How can an antibody grip a surface that mixes charged, polar and greasy side chains across both helix and strand? That is the problem posed by this site on a bacterial cytoplasmic protein, where any polar group the binder buries must trade water for a new partner.

Target sequence: MIVGVARAELSLPGARGLKDKRRLVKSLVERAQHRFRVSAAEIDHHDTWRRAAVGFACVSTSTRHAHEILSEIAGFVERQDEIVLMDFQVEIR

Starting antibody Fv: VH: QVQLQQSGPEVVKPGASVKMSCKASGYSFTISIIHWVRQKPGQGLDWIGYIRPSDGKTDYDEKFKGKATLTSDTSTSTAYMELSSLRSEDTAVYYCARNKYPNPEVNFLEYWGQGTLVTVSS VL: DIVMTQSPDSLAVSLGERVTMNCKSSQSVQYGDDDSYLLAWYQQKPGQSPKLLIYWADTLDSGVPDRFSGSGSGTDFTLTISSVQAEDVAVYYCQQSAGSVTFGGGTKLEIK

Modelled complex:
Amino acid sequence: MIVGVARAELSLPGARGLKDKRRLVKSLVERAQHRFRVSAAEIDHHDTWRRAAVGFACVSTSTRHAHEILSEIAGFVERQDEIVLMDFQVEIR
Amino acid sequence: QVQLQQSGPEVVKPGASVKMSCKASGYSFTISIIHWVRQKPGQGLDWIGYIRPSDGKTDYDEKFKGKATLTSDTSTSTAYMELSSLRSEDTAVYYCARNKYPNPEVNFLEYWGQGTLVTVSS
Amino acid sequence: DIVMTQSPDSLAVSLGERVTMNCKSSQSVQYGDDDSYLLAWYQQKPGQSPKLLIYWADTLDSGVPDRFSGSGSGTDFTLTISSVQAEDVAVYYCQQSAGSVTFGGGTKLEIK
């Protein structure tokens, strides 16, 4: 069993408050879960309205496949309006 | 479209340093991993190292430690390599290349710059 | 360091011939405990930058003609061109990422 995990560091320069940030991050998380069938959640910076960290996790039988999913997630996050992807760290467990 | 535009050729004397650039366009620079590769005239490819611009993390092949210094500027989407104490055997084309994945444990060099020729002449 | 040894150093073949070239690593390039190998092949045509052909030992990069194929496992890998075309004149390099990145010495392909 292969578990691929990633941590995305996000900047939300246009966020107008904590509720606005939460809406943007929740939308990102839900769309990523639906598109890639992965686990995702905001995992850090909960009290900061211009930052968020989102974690992703996938289960695979192939190390190659886990990397491909996480790379596609990075591209998906990178293309989102109103969110700036600042860092994307991957680990295979 | 991913493009890596490298700085122009350099002719330098032995003992000098040179700093070359690799400008990324069309894609997120911050989360990329940028590799540097040397190719001496008529020879194969030597990996120099990589930089991850998001946190400035670098790793170097042992033979380039103390010789090459990798830096980046996320505001201009530009990676840099400085080579110090140049000698005639450092004459080569130096390539930058973007890693396919954002994980530096898996290195497949998907997009390459056009190369920067450095000529060290006495 | 993981040493990558390519053979032969050069080949001269006729158009349409099948070509194979070998790449051998001094250590396993397996990633994890499955069939994922940190092995790539690059093509460098005269006067050009290298171009990624194959990654994960057997996966063709986007836009690479299907006459190219990769195979192998562990320490022993092969690049095959099923029917050589004139534009395939190049030096071919293998590369591992299981340790500090290293390239093979290259195999030069020429047309007779």

Every structure and binding outcome here is a computed prediction, and nothing was measured. HC and LC mark the binder's heavy and light chains, numbered sequentially rather than by an antibody scheme. Each trial mutates the parent sequence, meaning the best design so far.

Problem: Does HC Arg52Asn, in CDR-H2, compromise recognition of the target?

Solution: Yes, predicted recognition suffers, and the parent sequence stays. The arginine hydrogen-bonds to target Gln89. Asparagine may be too short to reach, but the variant cannot be placed reliably enough to tell.

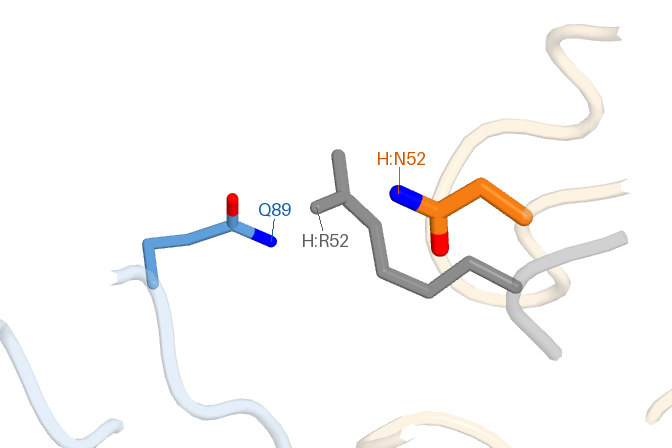
HC Arg52Asn beside target Gln89, with the old side chain gray, the new one orange and the target's residues blue. Dashes in these pictures mark polar contacts in a single prediction; some don't hold up in repeat predictions, and the text doesn't count them.

Problem: Is binding worse or better with HC Arg52Lys plus HC Asn103Ser, in CDR-H3?

Solution: Better, by prediction, and both mutations are carried forward. Lysine exchanges the bond to target Gln89 for one to the Phe88 backbone. Serine gives up asparagine's contacts with target His67 but still rests against Val90. Neither mutation can be credited alone.

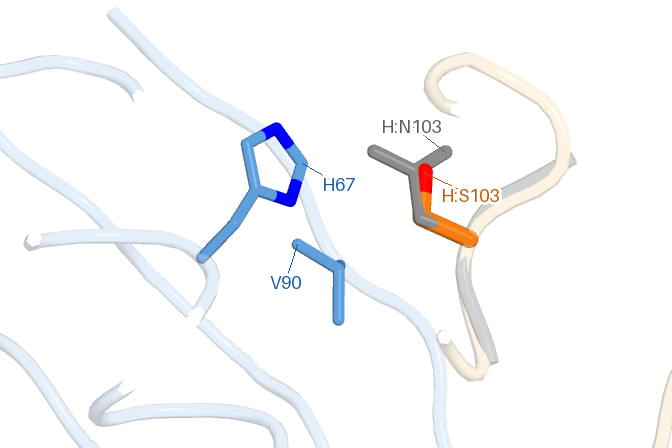
HC Asn103Ser with target His67 and Val90.

Problem: Tighter or looser binding after HC Ile31Thr, in CDR-H1, and LC Asp34Ser, in CDR-L1?

Solution: Looser, as modelled, so both are dropped. Threonine gains a hydrogen bond to target Glu78 and still touches Leu85 and Phe88, but leaves Asp87. Serine loses aspartate's hold on target Ser62 and Thr63, and LC Ser36 loses its bond to the target backbone. Either mutation could be responsible.

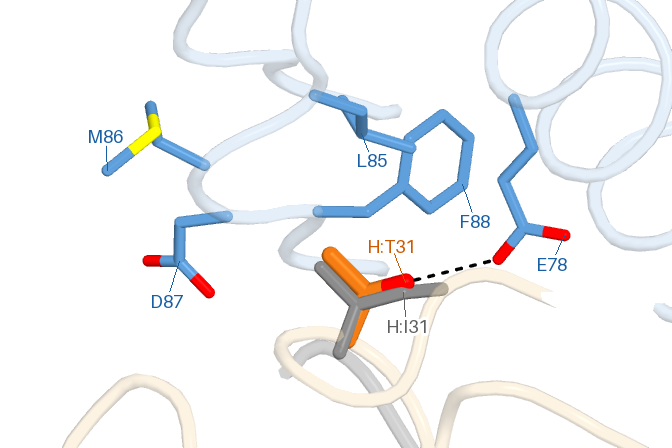
HC Ile31Thr with target Glu78, Leu85, Asp87 and Phe88.

Problem: Would LC Thr59Asp, in CDR-L2, help or hurt the interaction?

Solution: It is predicted to help, and joins the parent sequence. A hydrogen bond to target Arg64 becomes a salt bridge, alongside the one from LC Asp58, and the LC Asp35 backbone regains a bond to that arginine. A second carboxylate probably suits its broad, positively charged tip.

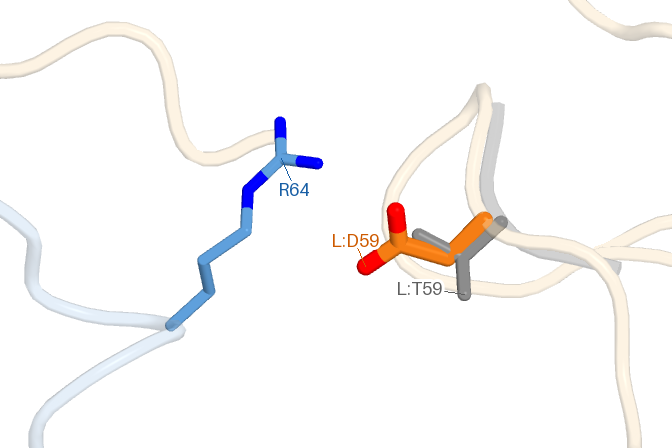
LC Thr59Asp with target Arg64.

Problem: Does the neighbouring LC Asp58Glu mutation lose or gain affinity?

Solution: It loses predicted affinity and is set aside. Both acids form a salt bridge with target Arg64, but the LC Asp35 backbone bond disappears. Glutamate's extra methylene may disturb the fit around the arginine despite the unchanged charge.

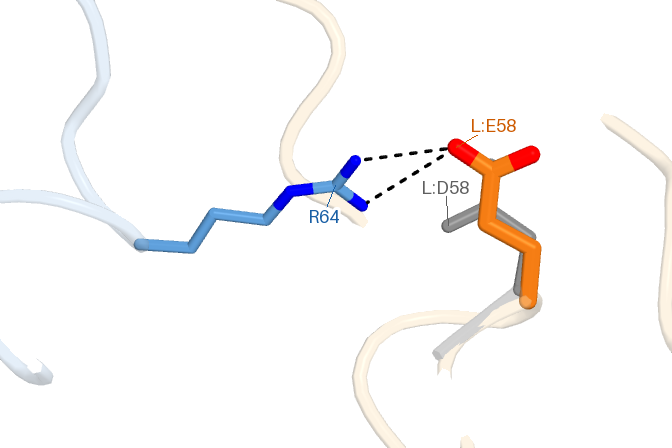
LC Asp58Glu with target Arg64.

Problem: Does the framework mutation LC Tyr55Lys compromise recognition?

Solution: No, computed recognition is about the same, and the parent sequence stands. Both side chains only graze target Glu68, so the positive charge finds no salt bridge. The LC Asp35 bond to target Arg64 vanishes here too, suggesting that it is not decisive alone.

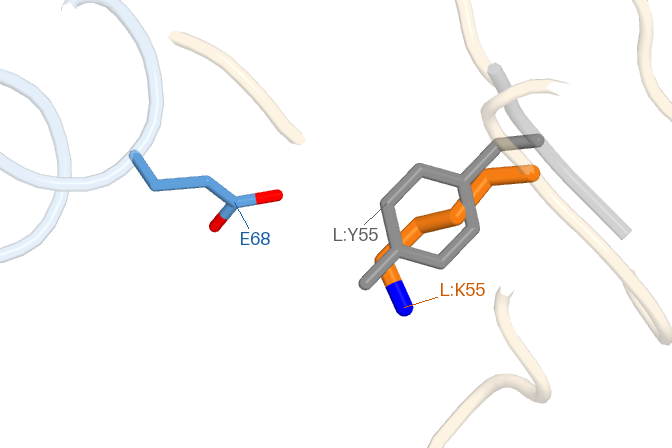
LC Tyr55Lys with target Glu68.

Problem: Is binding worse or better with LC Ser36Leu, in CDR-L1?

Solution: Far worse in the prediction, so serine stays. Its hydroxyl bonds to the backbone of target Arg64, whereas leucine can only lean on Thr63 and Arg64. LC Tyr31, Asp34 and Asp35 each lose a contact too, suggesting that the added bulk displaces the loop.

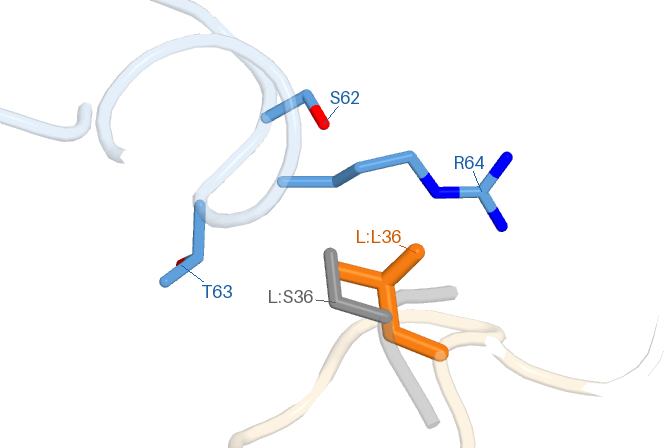
LC Ser36Leu with target Ser62, Thr63 and Arg64.

Problem: Tighter or looser binding after HC Ser103Asp?

Solution: Much looser, as computed, and the mutation is discarded. Aspartate touches target His67 as well as Val90, but HC Asp55 loses a hydrogen bond to target Gln89, and HC Pro102 leaves target Ser71. Stripping water from a charge beside a greasy valine is a plausible cost.

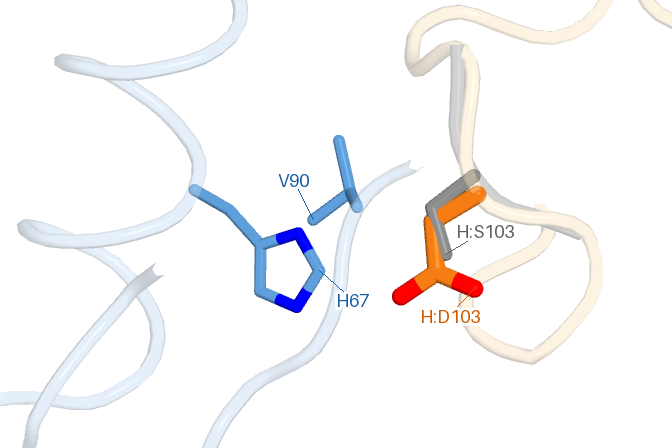
HC Ser103Asp with target His67 and Val90.

Problem: Would LC Tyr31Thr, in CDR-L1, help or hurt?

Solution: It helps predicted binding and enters the parent sequence. Threonine keeps the contact with target Thr63 while giving up tyrosine's packing and hydrogen bond with His67. No new contact accounts for the gain, though the smaller side chain may fit more easily.

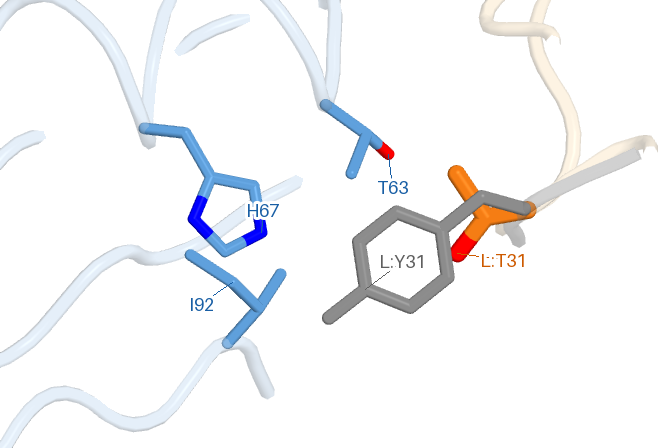
LC Tyr31Thr with target Thr63, His67 and Ile92.

Problem: Does HC Asp55Ser, in CDR-H2, lose or gain affinity?

Solution: Neither, by prediction, so aspartate remains. Serine removes a negative charge near target Asp87 but also forfeits the hydrogen bond to Gln89. The relief and the loss may cancel.

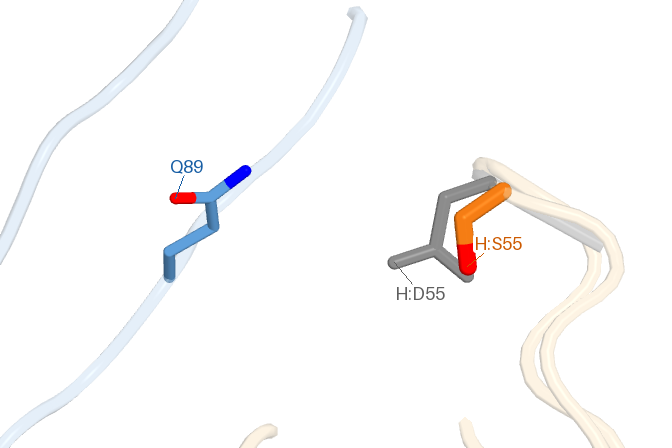
HC Asp55Ser with target Gln89.

Problem: Do LC Thr31Tyr and LC Ser100Thr, in CDR-L3, together compromise recognition?

Solution: Yes, modelled recognition declines, and neither is kept. Tyrosine restores its contacts with target His67, while neither residue at LC position 100 engages the target steadily. The earlier comparison at LC position 31 alone makes tyrosine the likely cause.

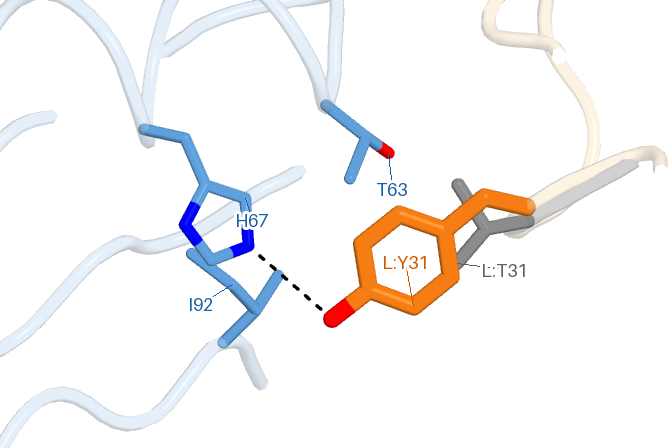
LC Thr31Tyr with target Thr63, His67 and Ile92.

Problem: Is binding worse or better with LC Gly32Asp, in CDR-L1?

Solution: Predicted binding is worse, so glycine stays. It just brushes target Thr63, and aspartate finds no lasting partner. LC Asp33 picks up target Ile2, while HC Lys52 loses a salt bridge that it makes with target Asp87 in the parent sequence. The loop may need glycine's backbone freedom.

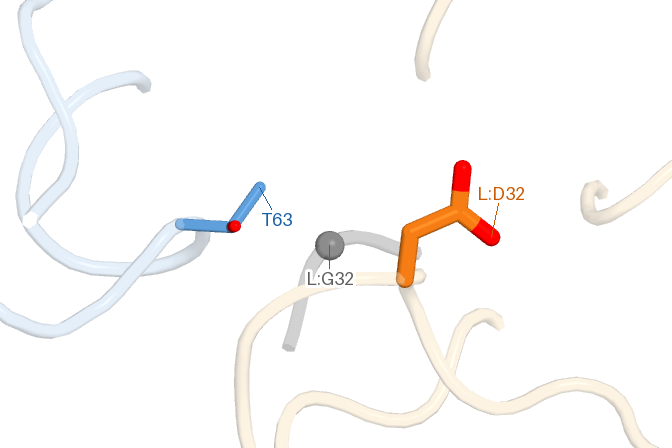
LC Gly32Asp with target Thr63.

Problem: Tighter or looser binding after HC Tyr27Trp, in CDR-H1, and HC Pro102Trp, in CDR-H3?

Solution: Looser binding is expected, and the pair is dropped. HC position 27 makes no stable contact either way. At HC position 102, tryptophan adds target Ala74 to proline's partners, Ser71 and Phe88. However, HC Ile31 loses target Phe88 and HC Tyr101 loses a hydrogen bond to target Glu68. Crowding from either ring could be responsible.

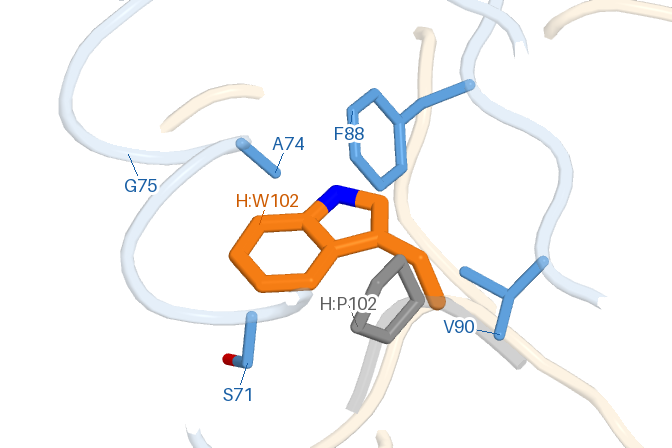
HC Pro102Trp with target Ser71, Ala74 and Phe88.

Problem: Would HC Ser28Asn, in CDR-H1, help or hurt?

Solution: Neither, really, in the prediction, and the parent sequence is retained. Serine now only skims target Glu78, whereas asparagine rests on it, bonds to it through the backbone and also bonds to the target Leu85 backbone. Losing the salt bridge between HC Lys52 and target Asp87 may offset these gains.

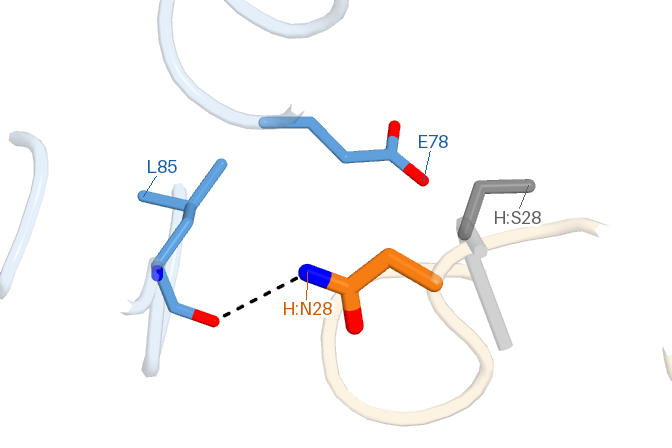
HC Ser28Asn with target Glu78 and Leu85.

Problem: Does HC Ile34Met, also in CDR-H1, lose or gain affinity?

Solution: Computed affinity is essentially level, so isoleucine stays. Neither side chain holds a contact with the target, which fits a neutral exchange of hydrophobic residues.

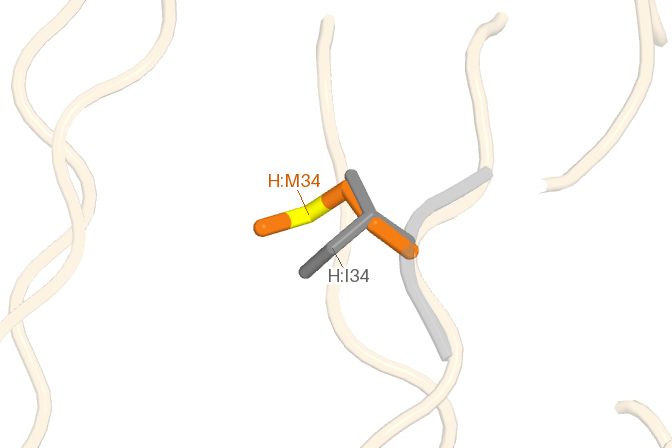
HC Ile34Met, with no target residue near enough to draw.

Problem: Do HC Pro102Val and LC Gly32Tyr together compromise recognition?

Solution: Yes, predicted recognition weakens, and both are left behind. Valine keeps proline's partners, adds target Ala74 and offers a backbone hydrogen bond to Ser71, while tyrosine finds no steady partner. Elsewhere, HC Lys52 loses its salt bridge, HC Tyr101 leaves target Ser71 and LC Asp34 leaves target Ser62. The resemblance to LC Gly32Asp casts suspicion on replacing glycine, but the two effects are not separated.

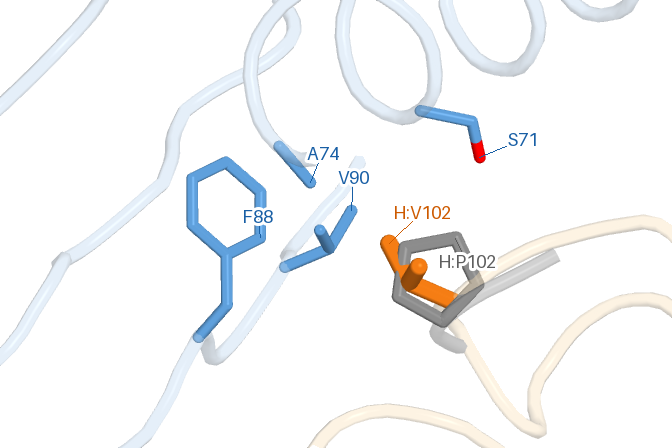
HC Pro102Val with target Ser71, Ala74, Phe88 and Val90.

The best design overall carries HC Arg52Lys, HC Asn103Ser, LC Tyr31Thr and LC Thr59Asp. It is predicted to bind far better than the start, with a confidently modelled interface.

Final sequence: VH: QVQLQQSGPEVVKPGASVKMSCKASGYSFTISIIHWVRQKPGQGLDWIGYIKPSDGKTDYDEKFKGKATLTSDTSTSTAYMELSSLRSEDTAVYYCARNKYPSPEVNFLEYWGQGTLVTVSS VL: DIVMTQSPDSLAVSLGERVTMNCKSSQSVQTGDDDSYLLAWYQQKPGQSPKLLIYWADDLDSGVPDRFSGSGSGTDFTLTISSVQAEDVAVYYCQQSAGSVTFGGGTKLEIK

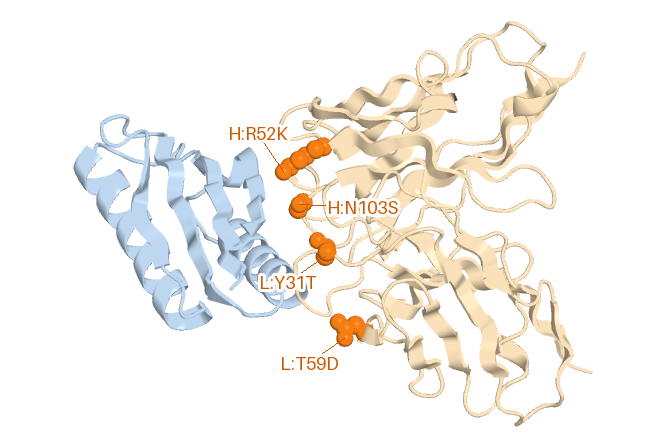
The final complex, with the target pale blue, the binder pale orange and the side chains that differ from the start as orange spheres.

The predictions favor an acidic cradle for target Arg64, with aspartates at LC positions 58 and 59 and LC Trp56 lying against the arginine. Around target Thr63 they favor compact residues: LC Thr31 for packing, Gly32 perhaps for loop shape, and Asp34 and Ser36 for hydrogen bonds to the target backbone.

Along the target strand from Leu85 to Val90, the favored design combines hydrophobic HC Ile31, positive HC Lys52, hydrogen-bonding HC Ser54 and small, neutral HC Ser103. HC Tyr101 and Pro102 cover the target helix near Ser71.

Above all, the predictions argue against leucine at LC position 36 and aspartate at HC position 103. They also disfavor a longer acid at LC position 58, tyrosine at LC position 31, asparagine at HC position 52 and the tested replacements of LC Gly32. At this site, suitable size and well-placed charge appear to matter more than added contacts.